# Editing a nanobody against an SCP2 domain

The site on this SCP2 sterol-binding domain-containing protein, from a Chloroflexota bacterium, poses a mixed chemical problem. Its helices display methionine, phenylalanine and valine among glutamines, while the neighboring strands carry lysines. A binder has to cover the greasy side chains without leaving polar groups buried and unpaired.

Target sequence: MAPHRSQAHHKNKENPMPEAKEVFSEIENRIKSKPEKAAGLNATYQFDLTGESWTLKIADGAATVSPGAAQSPNTTLIASTDDWMNIATGKLNPVQAFMQQKLKVKGDMGLAMKLQGLLQ

Starting nanobody (VHH): QVQLQESGGGLVQAGGSLRLSCAASGNFFKIVDEGWYRQAPGKEREFVAGIMSDGETVYADSVKGRFTISRDNAKNTVYLQMNSLKPEDTAVYYCAVRDGPRDPGSLQKWYWGQGTQVTVSS

Backbone model:
Amino acid sequence: MAPHRSQAHHKNKENPMPEAKEVFSEIENRIKSKPEKAAGLNATYQFDLTGESWTLKIADGAATVSPGAAQSPNTTLIASTDDWMNIATGKLNPVQAFMQQKLKVKGDMGLAMKLQGLLQ
Amino acid sequence: QVQLQESGGGLVQAGGSLRLSCAASGNFFKIVDEGWYRQAPGKEREFVAGIMSDGETVYADSVKGRFTISRDNAKNTVYLQMNSLKPEDTAVYYCAVRDGPRDPGSLQKWYWGQGTQVTVSS
Repeated sequence: MAPHRSQAHHKNKENPMPEAKEVFSEIENRIKSKPEKAAGLNATYQFDLTGESWTLKIADGAATVSPGAAQSPNTTLIASTDDWMNIATGKLNPVQAFMQQKLKVKGDMGLAMKLQGLLQ
Repeated sequence: QVQLQESGGGLVQAGGSLRLSCAASGNFFKIVDEGWYRQAPGKEREFVAGIMSDGETVYADSVKGRFTISRDNAKNTVYLQMNSLKPEDTAVYYCAVRDGPRDPGSLQKWYWGQGTQVTVSS
């Protein structure tokens, strides 16, 4: 039994929610695995979650993720951590999240939509 | 400065249909993202249907297959065709729109209508 996770009566191995760090690492890997989709894109994305921020920098097919806010992001995506995890794990459609105002965008909306396309 | 006028609400028996309209007017550049939302008594407002700038549509699960969102860009009007209505669909229906590209750098400001009542009797 890992501490947060299980009732002893259920033999299932509890499937823990991924941490924000793990989700952003997967995003970095996904972009790096298909650099042609990000060709010509140079943008800095900031993600403002509940009590934490993350930065994704894309430059000519390369991607780098780091914790913390960006100095001058082109686009900031704003969501609670719970809503972000639901979006990132496919439990909440990102367009629907945007229409429900659970995902907010500050700055360049076109870059936000382009990121969505890169991650599909 | 965007003004929204909903119409088409009313009383209908279960199984019936209504078509809601939302006309946008006022000082705007281009209406790009449009949606319909509803609020039943004692409940939170919930998303019903949306149409994005590229024409992509998205629906709440509770209305898929029964409701259809569409728009007429020449009239700056968005529509919600509601078929096979159920008593659970009773609510005030609101449209909301986003004006672009005047939205860079600001949080996504949505302009809301006053709402139109839809009542579905059993």

All structures and binding effects here are computed, not measured, and may be mistaken. Each step edits the parent, meaning the best design so far. Numbering is sequential along each chain.

At the start, binder Y37, F47, M52, V58 and W110 gather around the target stretch from V95 to Q101, with Y37 hydrogen-bonded to the backbone of target M99.

## CDR3 and the base of CDR2

Step 1 makes S106K in CDR3, where the serine grazes target V105, K106 and G107. Predicted binding is reduced. The variant has no reliable pose, so repulsion from the target's lysines is only a possible explanation.

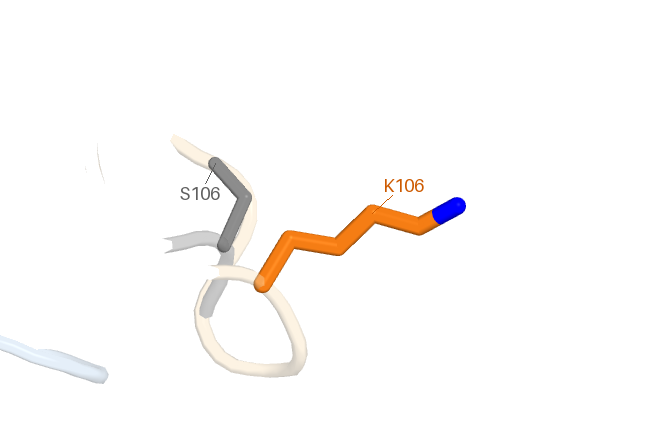
S106K is shown with the old side chain gray and the new one orange; target residues, blue in other close-ups, are too distant to draw. These views use one predicted model apiece and draw its polar contacts as dashes; the text counts only contacts that most of the models share.

Step 2 combines G50K, R98Y and W110Y. Binder G50 lies just within reach of target M99, R98 rests on target F98, and W110 covers target F98, M99 and Q101. The variant is predicted to bind worse and cannot be placed with confidence. Crowding at position 50 or a smaller ring at 110 could be responsible.

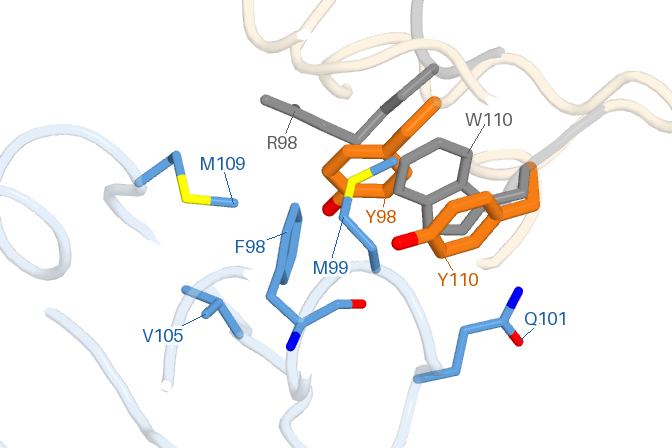
W110Y and R98Y are overlaid on the parent's pose beside target F98, M99, Q101, V105 and M109.

Step 3 changes that same glycine near target M99 on its own, with G50V. The edit is expected to reduce affinity. No dependable pose emerges, but because even a hydrophobic replacement fares poorly, there may be little room for a side chain.

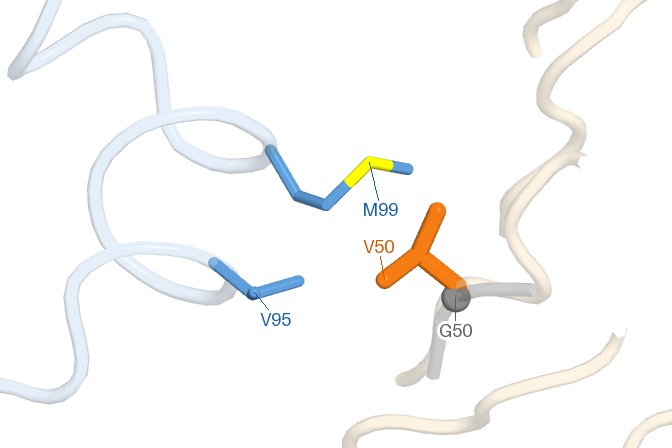
G50V is overlaid on the parent's pose with target V95 and M99.

Step 4 introduces P104R at a CDR3 proline that brushes target G107. Predicted binding is improved, and the edit is carried forward. The arginine has no persistent target partner, so contacts do not explain the gain; a change in loop flexibility might.

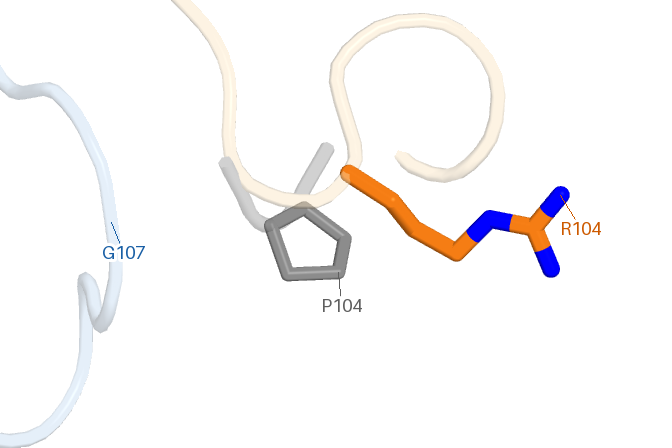
P104R is shown with target G107.

## CDR1 and CDR3 against helix and strand

Step 5 brings together D33N, G35R and R98Y. In the parent, CDR1 residue D33 skims target F98 and M99, G35 skims M99, and binder R98 only grazes target F98 and M109. Predicted binding is greatly reduced. No trustworthy pose results, though an arginine replacing glycine could plausibly obstruct target M99.

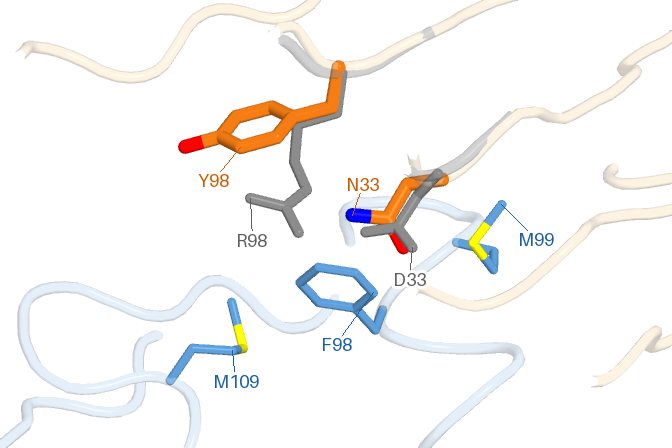
R98Y and D33N are overlaid on the parent's pose near target F98, M99 and M109.

Step 6 pairs D33G with G35R, at the same CDR1 positions bordering target F98 and M99. This variant is predicted to bind far worse, again without a settled pose. The shared G35R is the natural suspect, as it puts bulk and charge beside a hydrophobic patch, but it is never tested alone.

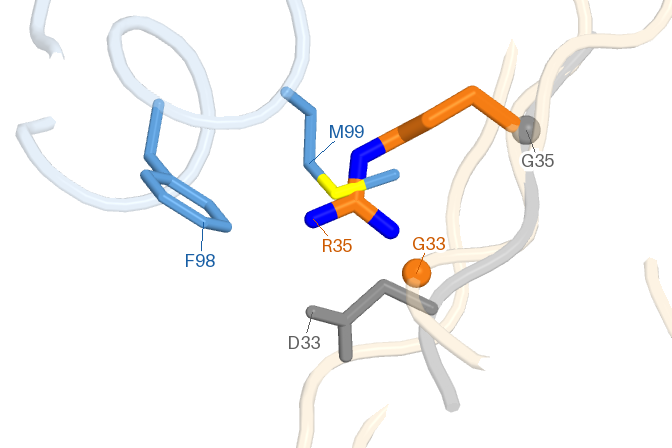
G35R and D33G are overlaid on the parent's pose with target F98 and M99.

Step 7 makes L107E, where the binder's leucine lightly meets target I78, K104, V105 and K106. The edit is expected to reduce affinity. The binding geometry is unresolved, but the nearby lysines apparently do not repay an added acid. Leucine may suit their aliphatic stems better.

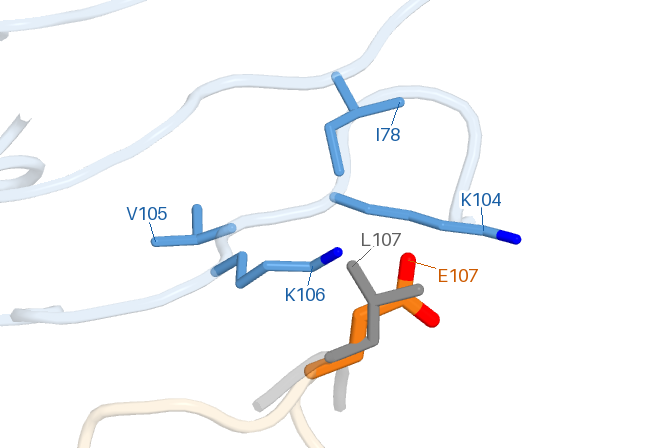
L107E is shown with target I78, K104, V105 and K106.

Step 8 combines D33A, R98N and Q108Y. Binder D33 and R98 sit loosely against target F98, while Q108 lies on target F98, V105 and M109 and hydrogen-bonds to the V105 backbone. The design is predicted to bind far better, and all three edits enter the parent.

Binder Y108 now pairs backbone to backbone with target V105, rests on V105 and M109, and hydrogen-bonds to the backbone of target G107. Binder N98 presses against target F98, while A33 stays in light contact. Elsewhere, binder Y37 gains a hydrogen bond to target Q101, W112 meets that glutamine, and E56 reaches target V95. Binder F47 loses target Q96, and M52 loses target M99. Removing two charges beside a greasy patch and fitting the strand more closely may both help, but no edit can be credited individually.

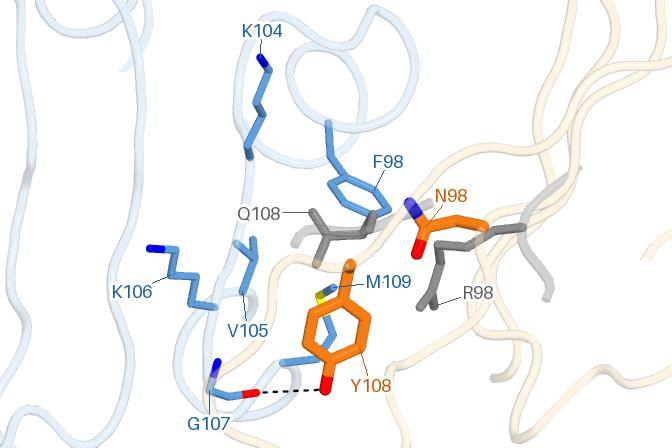
Q108Y and R98N are shown with target F98, K104, V105, K106, G107 and M109.

Step 9 makes N98S and G100R. The asparagine lies against target F98, and the glycine has no lasting target contact. Together the edits are expected to enhance affinity, and both are kept. Binder S98 still meets target F98, whereas R100 finds no stable partner. Binder A33 settles onto target F98 and M99, F47 regains target Q96, and E56 leaves target V95. The smaller serine may let the helix seat more closely, although an indirect effect of the arginine is also possible.

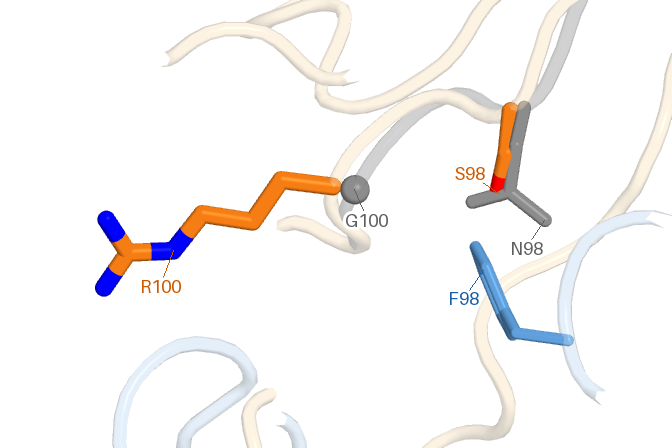
N98S and G100R are shown with target F98.

## CDR2 and the strand-facing part of CDR3

Step 10 pairs M52L with Y108G. In this parent, binder M52 spans target V95, M99, M109 and M113, while Y108 covers target F98, V105 and M109 and makes its strand hydrogen bonds. Predicted binding is sharply reduced. Binder L52 retains only target V95 and M113, and G108 scarcely reaches target V105. Binder Y37 loses its bond to target Q101, W112 leaves that residue, and S98 leaves target F98. Losing the ring probably matters, but the shorter, branched leucine may share the blame.

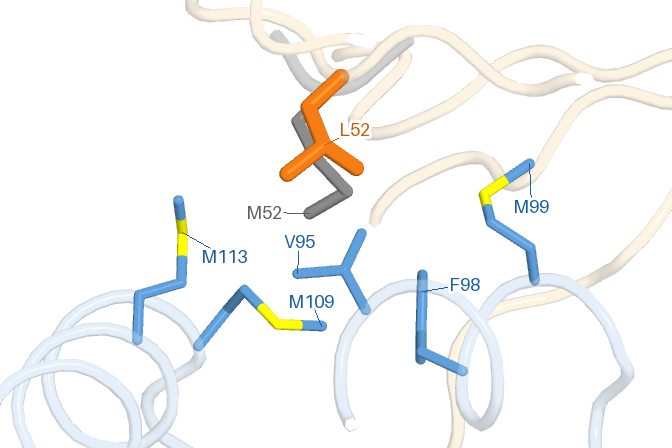
M52L is shown with target V95, F98, M99, M109 and M113.

Step 11 combines I51K, at a residue that grazes target M99, with Y108P, at the strand-bound tyrosine. The variant is predicted to bind worse. Binder K51 makes no sustained contact, and P108 only brushes target V105. Binder V32 picks up target M109, but M52 loses target M99 and M109, and Y37 loses its bond to target Q101. Proline lacks both an aromatic ring and a backbone NH, which could disrupt strand pairing, though the lysine's effect is not separated.

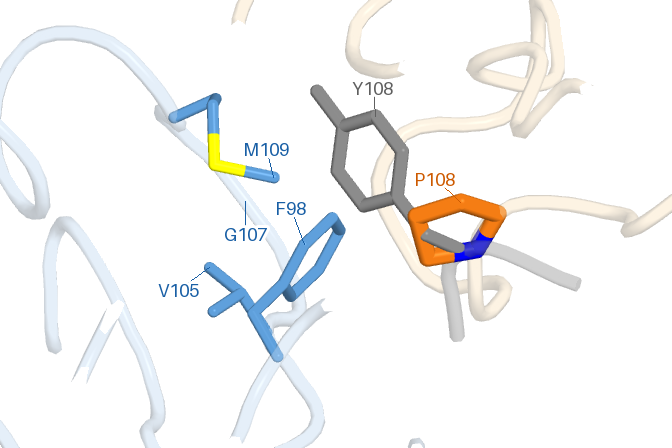
Y108P is shown with target F98, V105, G107 and M109.

Step 12 makes G105S, at a binder glycine in glancing contact with target K106. Predicted binding is essentially unchanged, and the parent stands. The serine's contact is just as light, suggesting room for a small side chain, although binder A33 and M52 ease off target M99.

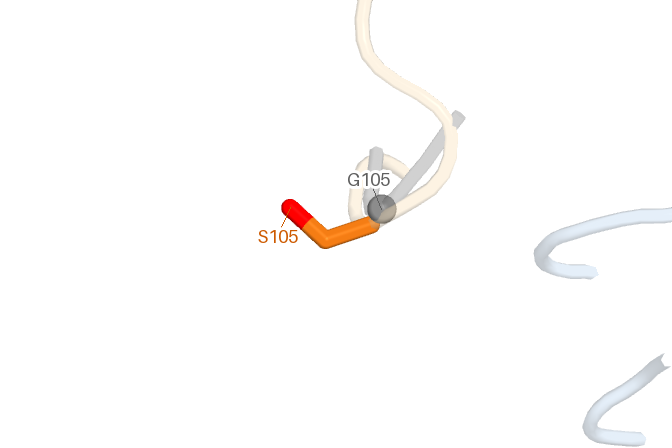
G105S is shown with no target residue near enough to draw.

Step 13 joins G105S with G50D and Y108L. The binder's G105 and G50 skim target K106 and M99, respectively, while Y108 engages target F98, V105, G107 and M109. The combination is expected to reduce affinity greatly, and it yields no reliable pose. Since G105S alone is tolerated, the likelier causes are an acid beside target M99, the loss of tyrosine, or both.

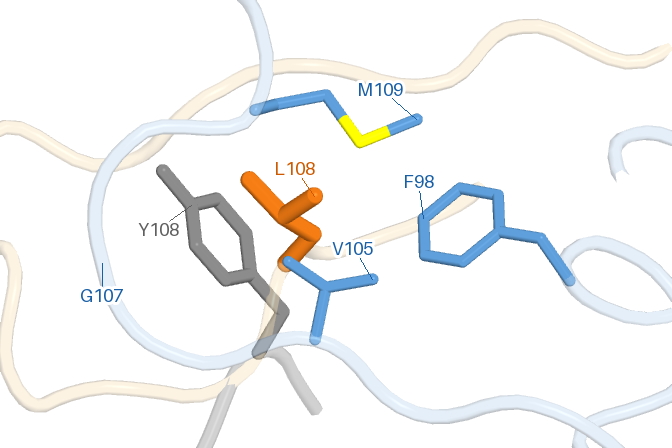
Y108L is shown with target F98, V105, G107 and M109.

Step 14 applies S106K to the current parent, whose serine still grazes target V105, K106 and G107. Predicted binding stays about the same, and the edit is not kept. The lysine lightly touches target V105 and K106. The contrast with step 1 suggests that its cost depends on the rest of the interface, and that charge repulsion alone is an insufficient explanation.

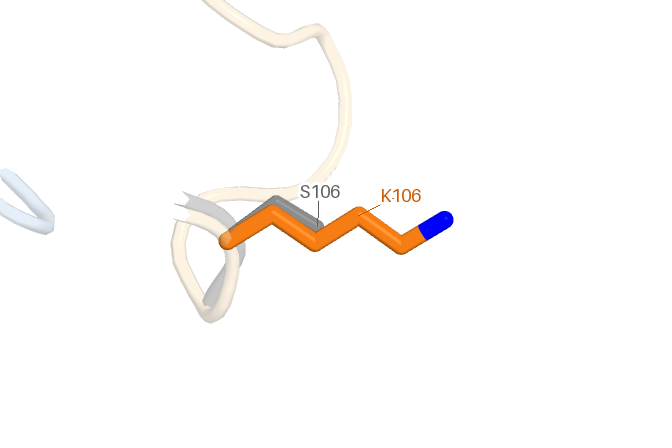
S106K is shown with no target residue within drawing range.

Step 15 makes Y108V alone, replacing the tyrosine that covers target F98, V105 and M109 and bonds to the strand. The design is predicted to bind worse. Valine keeps the backbone pairing and the packing against target F98 and V105, but loses M109 and the hydrogen bond to G107. Binder V32 gains target F98 and M109, while M52 loses target M99. Because the backbone pairing survives, tyrosine's reach and hydrogen bonding appear to add something of their own.

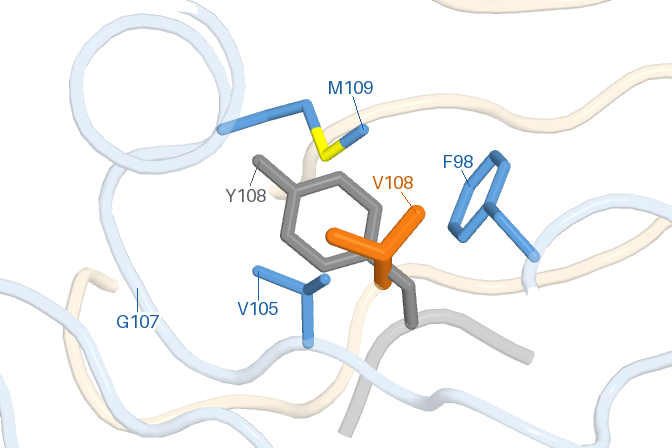
Y108V is shown with target F98, V105, G107 and M109.

## The assembled interface

The best design comes from step 9. It carries D33A, R98S, G100R, P104R and Q108Y, and is predicted to bind far better than the start.

Final sequence: QVQLQESGGGLVQAGGSLRLSCAASGNFFKIVAEGWYRQAPGKEREFVAGIMSDGETVYADSVKGRFTISRDNAKNTVYLQMNSLKPEDTAVYYCAVSDRPRDRGSLYKWYWGQGTQVTVSS

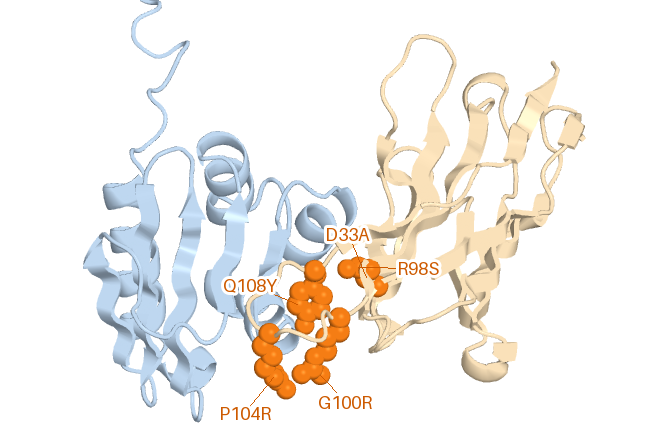
The final complex has the target in pale blue and the binder in pale orange, with side chains that differ from the start as orange spheres.

The predictions favor a largely hydrophobic cradle around target F98 and M99. Binder Y37, F47 and W110 supply aromatic surface, flexible M52 reaches across the target's methionines, and small, uncharged residues at 33 and 98 complete the fit. Along the rim, binder Y37 and Y59 hydrogen-bond to target Q101 and Q96, respectively.

At the strand, the predictions favor tyrosine at binder position 108, with leucine at 107 against the target's lysines. Arginines at binder positions 100 and 104 accompany predicted gains without a clear contact role. The modelled results argue against enlarging binder G50 and probably G35, placing an acid at 107, or trading Y108 for a smaller, nonaromatic residue.